Designing an antibody Fv against a Tdi1 domain protein

The target is a T6SS immunity protein Tdi1 C-terminal domain-containing protein from Sandaracinus amylolyticus: MSFRAYFARVTVSSDEILKDWRWLVGPSREVWRVTTWGDAMLRDRDGSIDLLDLSEGVLLRIGGSEADVERALERVEVQDEWLRASLVDRQARLGMRPGVDECLAYRVPPIFGAGFGPENVEVRPIVPHFAFTGQLMQQVKALPAGTQIARLTVDGNDPGTQAPKRPWWRFW

The starting antibody Fv: VH: QVQLQQSGPELVRPGVSVKISCKGSGYLSNLLYAHWVKQSHAESLEWIGVIKASFNSINYNQKFKDKATMTVDISSSTAYLELARLTSEDSAIYYCARIIRFTGGLAYWGQGTLVTVSS VL: DIVMTQTPKFLLVSAGDKVTITCKASQSVGYDVTWYQQKPGQSPKLLIYYTDIRSAGVPDRFTGSGYGTDFTFTISTVQAEDLAVYFCQQYYNGSITFGGGTKVEIK

Modelled complex:
Amino acid sequence: MSFRAYFARVTVSSDEILKDWRWLVGPSREVWRVTTWGDAMLRDRDGSIDLLDLSEGVLLRIGGSEADVERALERVEVQDEWLRASLVDRQARLGMRPGVDECLAYRVPPIFGAGFGPENVEVRPIVPHFAFTGQLMQQVKALPAGTQIARLTVDGNDPGTQAPKRPWWRFW
Amino acid sequence: QVQLQQSGPELVRPGVSVKISCKGSGYLSNLLYAHWVKQSHAESLEWIGVIKASFNSINYNQKFKDKATMTVDISSSTAYLELARLTSEDSAIYYCARIIRFTGGLAYWGQGTLVTVSS
Amino acid sequence: DIVMTQTPKFLLVSAGDKVTITCKASQSVGYDVTWYQQKPGQSPKLLIYYTDIRSAGVPDRFTGSGYGTDFTFTISTVQAEDLAVYFCQQYYNGSITFGGGTKVEIK
Repeated sequence: MSFRAYFARVTVSSDEILKDWRWLVGPSREVWRVTTWGDAMLRDRDGSIDLLDLSEGVLLRIGGSEADVERALERVEVQDEWLRASLVDRQARLGMRPGVDECLAYRVPPIFGAGFGPENVEVRPIVPHFAFTGQLMQQVKALPAGTQIARLTVDGNDPGTQAPKRPWWRFW
Repeated sequence: QVQLQQSGPELVRPGVSVKISCKGSGYLSNLLYAHWVKQSHAESLEWIGVIKASFNSINYNQKFKDKATMTVDISSSTAYLELARLTSEDSAIYYCARIIRFTGGLAYWGQGTLVTVSS
Repeated sequence: DIVMTQTPKFLLVSAGDKVTITCKASQSVGYDVTWYQQKPGQSPKLLIYYTDIRSAGVPDRFTGSGYGTDFTFTISTVQAEDLAVYFCQQYYNGSITFGGGTKVEIK
């Protein structure tokens, strides 16, 4: 299967997607691709590409250009690492196929102690999902080492997401 | 693909310390999660702990909290495991393992460092 | 502390046989089980994560299943190259614990 099946169809702007991630990605990066798994590949001014991992709140350099990244994505192991292709395929077999401006997302963020398995995954709109996770990760990264996360508050939709009392750092 | 390169074998006397290094290259040069695992024999894997550089946190297996010290040097993409006050029970292969993105398992492993403690 | 009890400890099989390995967790770990293969002289290799997701490049003969406390790893048609020690691992509750390993030999 072409790796392009693992990119979301996006009509919303980079600024809408990244407004709550600028603390990590800076002012100059723009969205090149949103992945079906609800991550993003960002282009910097020099043409380099970074992967924004929403669930870990990290930015990973994956190539010097879009062409370099696409060449790497011809390999199945890279599709799995960068696009979560095996997980996307599993969710699709369970009937979870995101539409336009939608992605897969964790129902309860793993940092609140929920599992990482397919039962904790649903379809969500890209913009609210990126906004929520960006605010959440900004708060998490500001916490002292060893902090147990019981509850964090973010702007907008936090519609009853409550963590079990376990520290995210103690699991990974 | 890139690899995790560990320091070479150590033959040491009881009571001394040893410090093992693990260097990542390529996209593994991003030092996000560094795990250490002890293998005393072919059917024994024990998790020593994790240092999460991106979250400035360290979590030790309680069994190893007085034996092991994990550190990182982000600029060189190198993780370290120091083992103190060595005894013959510390003789083992020590692996570093890293993840770039959490997948529920340890995806990238170093080649292992044999530590032999002899009297 | 979550204990992973892995059985059997040893299997001697013929090529083409089905291999079944089980892990029992001392408390529920949901789907948070991973399986590793370690061939002689090599580092462990991740085969299966989230109970049943094969890592990229892992052959279809390797499968996993389970939920909660009972987990199964299967090699449907074992090959000579599958000679290894196999480990389960849980990652549920802030720590990693491994099963005791299963040595698979091919006669």

Numbering runs sequentially along each chain, not by an antibody scheme. Binder residues carry the prefix VH or VL, and all others belong to the target. Every structure and binding outcome here is computed, not measured.

The site combines an acidic region (Asp39, Asp53, Glu56, Asp80, Glu81) with nonpolar patches around Leu87, Phe116 and Val140, and the basic Arg84 and Arg90. At the start, VH reaches mainly the acidic region and Val140, while VL lies against Leu87, Arg90 and Phe116. Each step modifies the current lead, the best design so far, and is compared with it.

Step 1. What follows from combining VH K52R and R101I with VL D52G and Y91Q? Result: Predicted binding is greatly reduced, and the starting design stays. In CDR-H3, VH Arg101 forms salt bridges with Asp39 and Asp53 and hydrogen bonds to the backbone of Glu81 and Trp82, none of which isoleucine can make. Glycine likewise cannot keep the salt bridge from VL Asp52 to Arg90. VL Tyr91 rests on Trp172, which VH Lys52 only grazes. The variant cannot be placed reliably on the target, so the lost charge pairs are a likely but unproven cause.

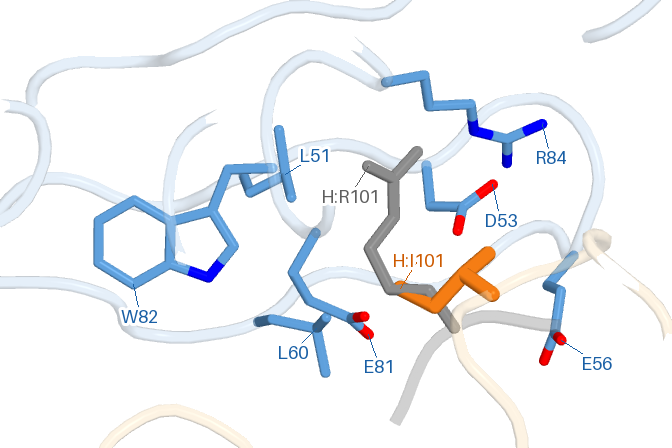
VH R101I near Asp53, Glu81, Trp82 and Arg84, with the old side chain gray, the new one orange and target residues blue. Here and below, any dashes link polar atoms that lie close in one sampled model; the description keeps to bonds found in a majority of the models.

Step 2. How does VL Y50T, in CDR-L2, affect the complex? Result: It is predicted to stabilize the complex substantially, and the variant becomes the current lead. The tyrosine lies against Leu87 and Phe116, whereas threonine only brushes Arg90, Phe116 and Gly117. Elsewhere, VL Asn93 gains contact with Arg151. Less local contact does not readily explain a large gain, but the ring may crowd this spot and a smaller residue may let the loops settle.

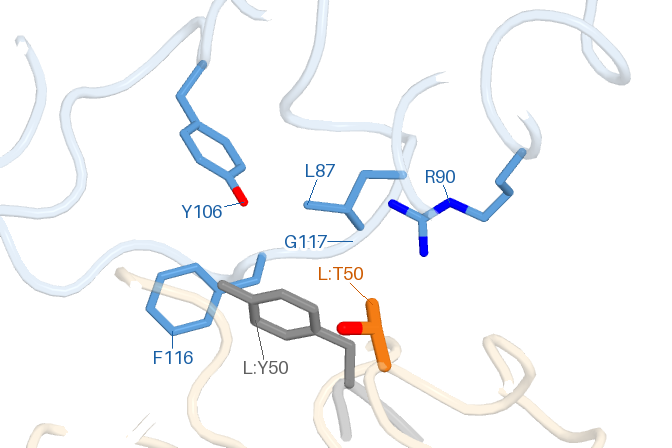
VL Y50T beside Leu87, Arg90, Phe116 and Gly117.

Step 3. What does VH T103W do in CDR-H3? Result: Predicted binding is essentially unchanged, and the change is not kept. Threonine lightly touches Leu87 and Phe116, and tryptophan makes similarly faint contact with Asp80. VH Ile100 gains packing on Glu81, while VH Arg98 loses its salt bridge to that residue. The large ring apparently finds no pocket to fill.

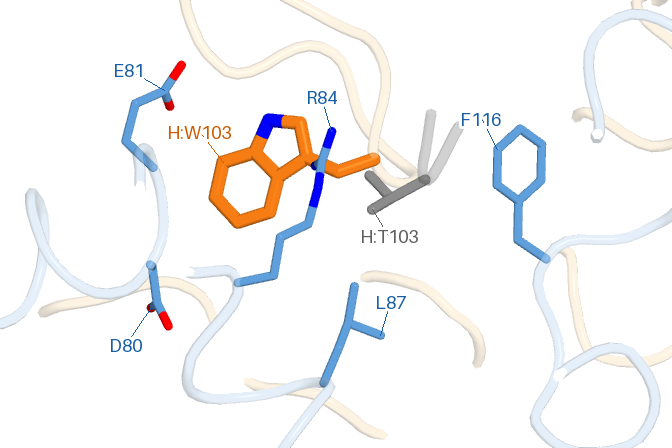
VH T103W with Asp80, Leu87 and Phe116.

Step 4. How does a design with VH G104A and VL S28H, Y31E and A56H fare? Result: It is a poorer predicted binder and is set aside. In CDR-L1, VL Tyr31 covers Gly117, Pro118 and Glu119. Glutamate keeps only Pro118 and brings a negative charge near Glu119, a plausible source of repulsion. VL His56 loosens the contact alanine has with Glu77, and VL Tyr49 loses Leu87. VH 104 skims Phe116 either way, and VL 28 has no lasting contact. No single change can be blamed.

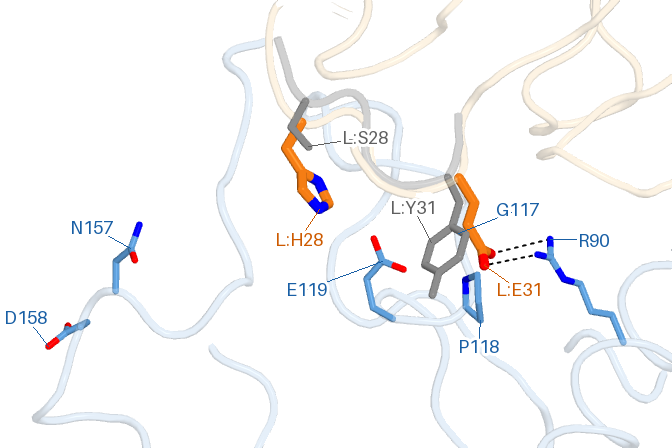
VL Y31E and S28H, with Gly117, Pro118 and Glu119.

Step 5. What is the effect of VH Y33F and Y108V together with VL Y31N and Y92F? Result: The set is predicted to be strongly deleterious and is dropped. VH Phe33 still lies against Glu56 but lacks the hydroxyl that hydrogen bonds to it. VH Val108 loses both the packing and the hydrogen bond of tyrosine with Glu81. VL Asn31 only grazes the loop that tyrosine covers, and VL Phe92 loses contact with Arg151. Several losses may add up here.

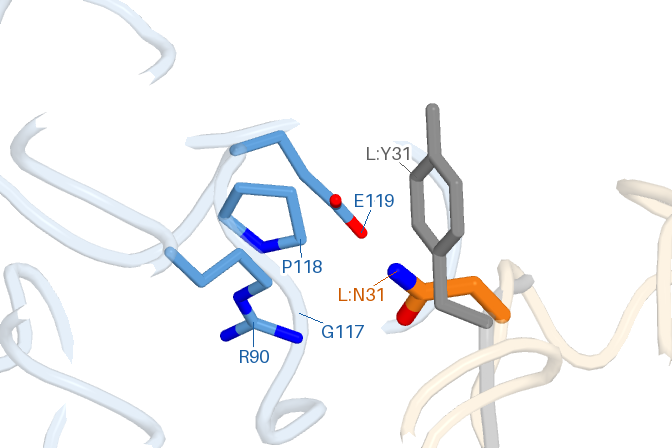
VL Y31N near Arg90, Gly117, Pro118 and Glu119.

Step 6. What happens when VH Y33H is paired with VL I53V? Result: Predicted binding is improved, and both changes enter the current lead. In CDR-H1, histidine preserves the hydrogen bond and packing with Glu56. In CDR-L2, valine meets Ser86, Leu87 and Arg90 just as isoleucine does. VL Thr50 gains a hydrogen bond to Arg90 and packing on Phe116, and VH Asn30 reaches Leu60, although contacts with Glu81 and Arg151, and that of VL Tyr91 with Phe116, lapse. Smaller side chains may allow a closer fit, but neither change can be credited alone.

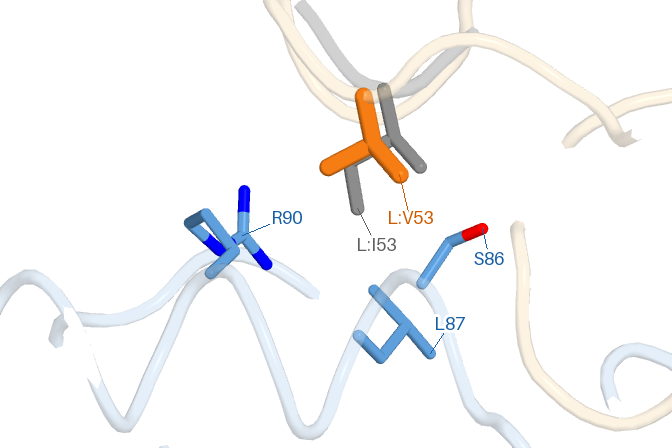
VL I53V against Ser86, Leu87 and Arg90.

Step 7. What does VH K52R, in CDR-H2, do by itself? Result: It is predicted to be neutral and is not adopted here. Lysine has no lasting target contact, while arginine forms a salt bridge with Glu56. However, VH His33 loses its hydrogen bond and packing with the same glutamate. One partner seems simply to replace another.

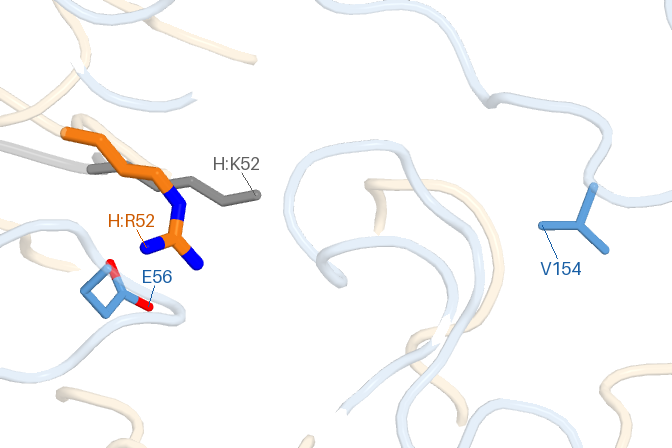
VH K52R with Glu56 and Val154.

Step 8. How do VH A34M, K52R, I99T and T103S perform together? Result: This variant is expected to be a stronger binder, and it becomes the current lead with all four changes. VH 34 and 99 make no steady target contact before or after. VH Arg52 now just brushes Glu56, and VH Ser103, like threonine, only skims Phe116. Nearby, VH Leu32 gains Glu56, VH Ile100 gains Asp80, and VH Arg98 recovers its salt bridge with Glu81. VH His33 loses Glu56 and VL Ala56 loses Glu77. The benefit may come indirectly from loop shape, with no one change identified as its source.

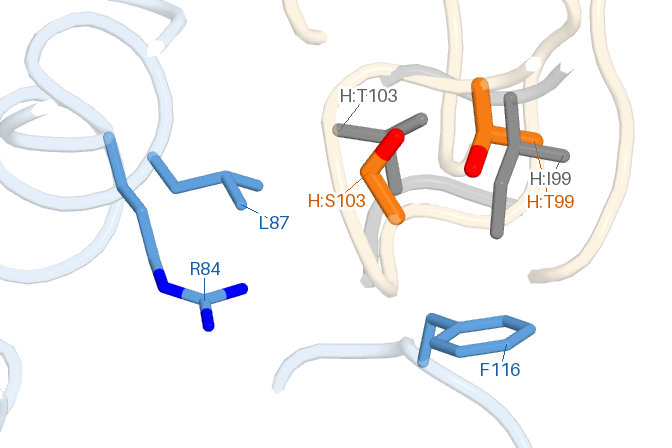
VH T103S and I99T, with Arg84, Leu87 and Phe116.

Step 9. Does VL S55A, in CDR-L2, matter? Result: Predicted binding stays about level, so serine remains. Its faint contacts with Asp80 and Ser86 disappear with alanine, as do backbone hydrogen bonds from VH Phe102 to Arg84 and from VL Ala56 to Asp80. These interactions appear to contribute little.

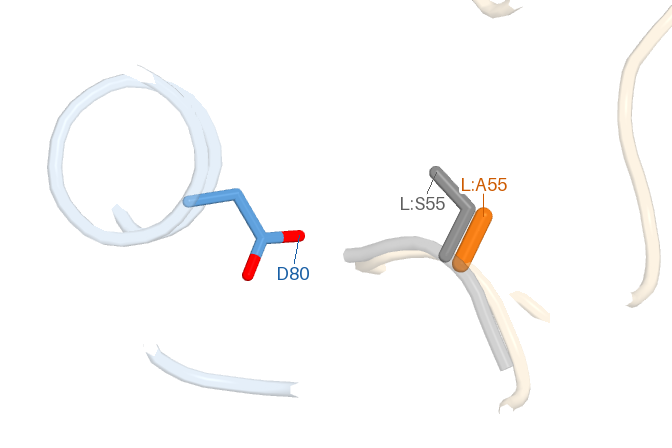
VL S55A near Asp80.

Step 10. What comes of the framework change VL Y49N? Result: It is predicted to destabilize the complex and is rejected. Tyrosine sits against Leu87, while the shorter, polar asparagine makes no lasting contact. VH Leu32 also loses Glu56, and VH Asn56 loses Ala145 and its backbone hydrogen bond with Gly146. The ring probably covers the nonpolar leucine and helps set the angle of the whole Fv.

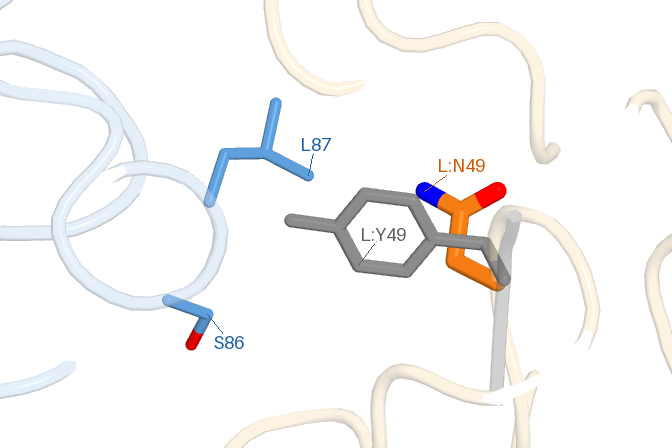
VL Y49N beside Ser86 and Leu87.

Step 11. How does VH S57D with VL V53S, Y91R and Y92M compare? Result: The design is expected to be a much weaker binder and is discarded. Serine at VL 53 gives up valine's packing on Ser86, Leu87 and Arg90, only grazing Arg90 and Arg93. The neighboring VL Thr50 backbone hydrogen bond and VL Asp52 salt bridge to Arg90 also go, as does the VH Phe102 bond to Arg84. VH Asp57 gains Ile149, VL Arg91 retains Phe116, and VL 92 stays out of contact. A loosened CDR-L2 is a reasonable inference, though the changes are not separated.

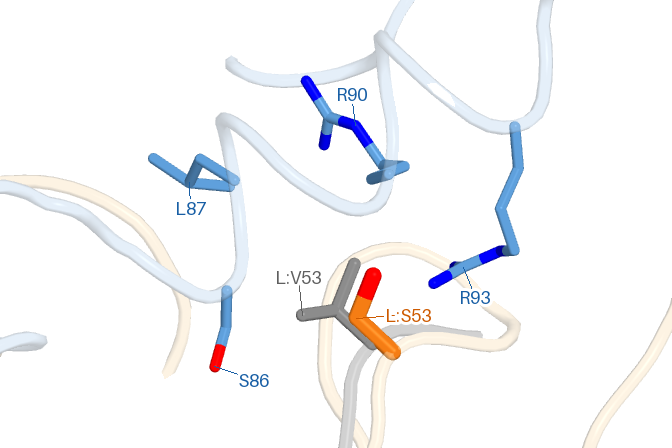
VL V53S with Ser86, Leu87, Arg90 and Arg93.

Step 12. What is the outcome of VL A56V, in CDR-L2? Result: Predicted binding is about the same, and alanine stays. Both residues lie against Val76 and Asp80, but valine lacks the backbone hydrogen bond to Asp80. VH Ile100 loses Asp80, and VH Phe102 its bond to Arg84. The extra bulk seems tolerated without adding anything.

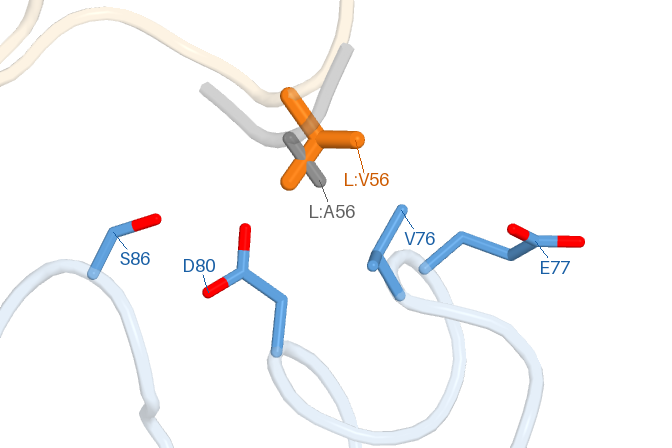
VL A56V near Val76, Glu77 and Asp80.

Step 13. What do VH S57V and G104A do as a pair? Result: They are predicted to be neutral and are not carried forward. Valine in CDR-H2 reaches Ile149, which serine does not, and alanine in CDR-H3 firms up glycine's light touch on Phe116. VH Phe102 again loses its bond to Arg84. Added nonpolar contact need not produce a net gain.

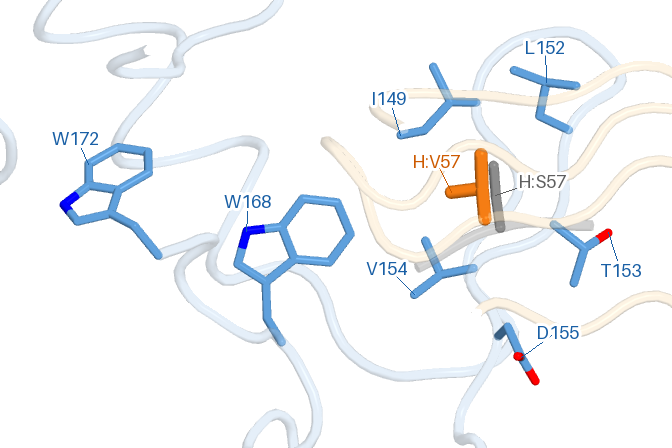
VH S57V with Ile149, Leu152 and Val154.

Step 14. How does VH F55Y, in CDR-H2, turn out? Result: Predicted binding is reduced, so phenylalanine is retained. It nestles among Glu56, Ile111, Met137, Val140 and Lys141. Tyrosine hydrogen bonds to the backbone of Ser55 and keeps Glu56 and Ile111, but loses the other three. The hydroxyl probably draws the ring away from a largely nonpolar pocket, costing more than the new bond returns.

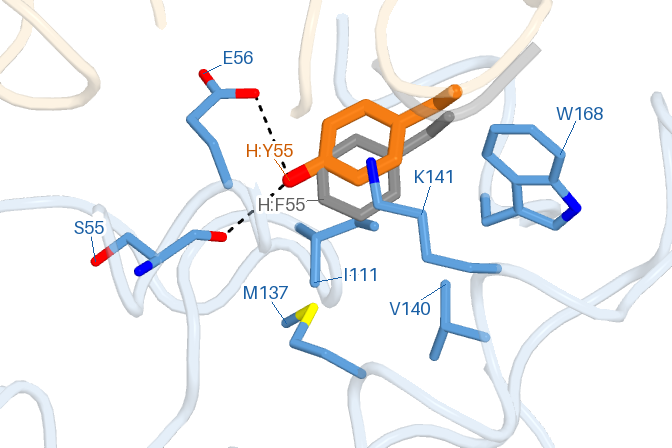
VH F55Y among Ser55, Glu56, Ile111, Met137, Val140 and Lys141.

Step 15. What about VL V53I combined with VL Y92D? Result: The pair is predicted to be deleterious and is not kept. The restored isoleucine meets Leu87 and Arg90 but not Ser86, and neither residue at VL 92, in CDR-L3, has a steady contact. In CDR-H3, VH Phe102 trades Glu56 for Asp80, Arg84 and Leu87, while VH Arg98 loses Glu81 and VH Ile100 loses Asp80. The outcome fits a preference for valine at VL 53, but the aspartate could equally be responsible.

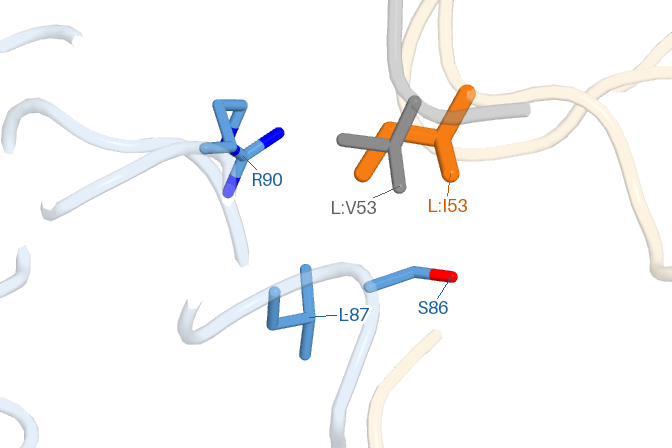
VL V53I beside Ser86, Leu87 and Arg90.

Step 16. What does VH N59G do in CDR-H2? Result: Predicted binding is effectively unchanged, and the current lead stands. Neither residue holds a contact with the target. VH Phe102 gains Trp172, while VH Asn56 loses Ala145 and Gly146, and VL Thr50 loses a hydrogen bond to Arg90. The asparagine side chain appears dispensable.

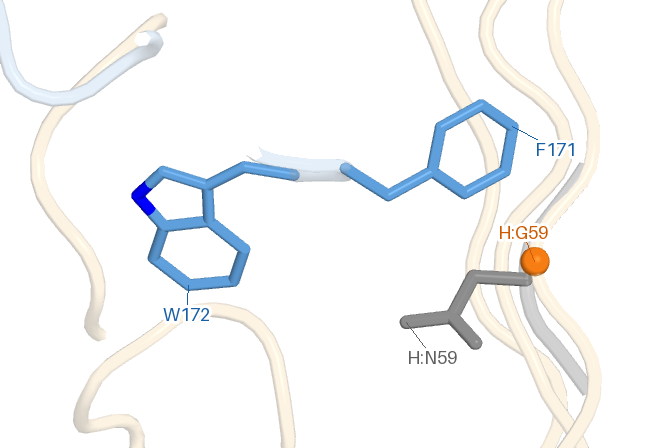
VH N59G with Phe171 and Trp172.

The best design overall comes from step 8. It carries VH Y33H, A34M, K52R, I99T and T103S with VL Y50T and I53V. It is a far better predicted binder than the start, with a confidently modelled interface.

Its sequence is: VH: QVQLQQSGPELVRPGVSVKISCKGSGYLSNLLHMHWVKQSHAESLEWIGVIRASFNSINYNQKFKDKATMTVDISSSTAYLELARLTSEDSAIYYCARTIRFSGGLAYWGQGTLVTVSS VL: DIVMTQTPKFLLVSAGDKVTITCKASQSVGYDVTWYQQKPGQSPKLLIYTTDVRSAGVPDRFTGSGYGTDFTFTISTVQAEDLAVYFCQQYYNGSITFGGGTKVEIK

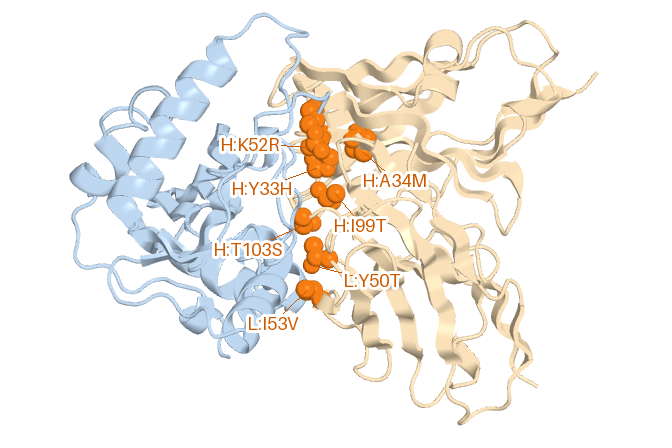
The final complex, with the target pale blue, the binder pale orange and side chains that differ from the start as orange spheres.

The predictions favor a binder that answers this target's charges and covers its nonpolar patches without crowding them. The clearest preferences come from single changes: phenylalanine over tyrosine at VH 55 for the pocket of Ile111, Met137 and Val140, tyrosine over asparagine at VL 49 on Leu87, and small threonine over tyrosine at VL 50 beside Arg90 and Phe116.

Other preferences rest on modelled contacts and grouped changes. The acidic region suits VH Arg101 at Asp39 and Asp53, with VH Arg98 and Tyr108 at Glu81. Arg90 suits an acidic VL Asp52 next to a compact nonpolar VL Val53, and the loop from Gly117 to Glu119 suits an aromatic VL Tyr31. VH Phe102, never varied, spans Ser55, Glu56, Pro110 and Phe116.

The predictions argue against removing those charge pairs, placing an acid near Glu119, or putting short polar residues over Leu87 at VL 49 or 53. Extra bulk at VH 103 or VL 56 brings no predicted gain, and neither does a new polar bond that displaces existing contacts.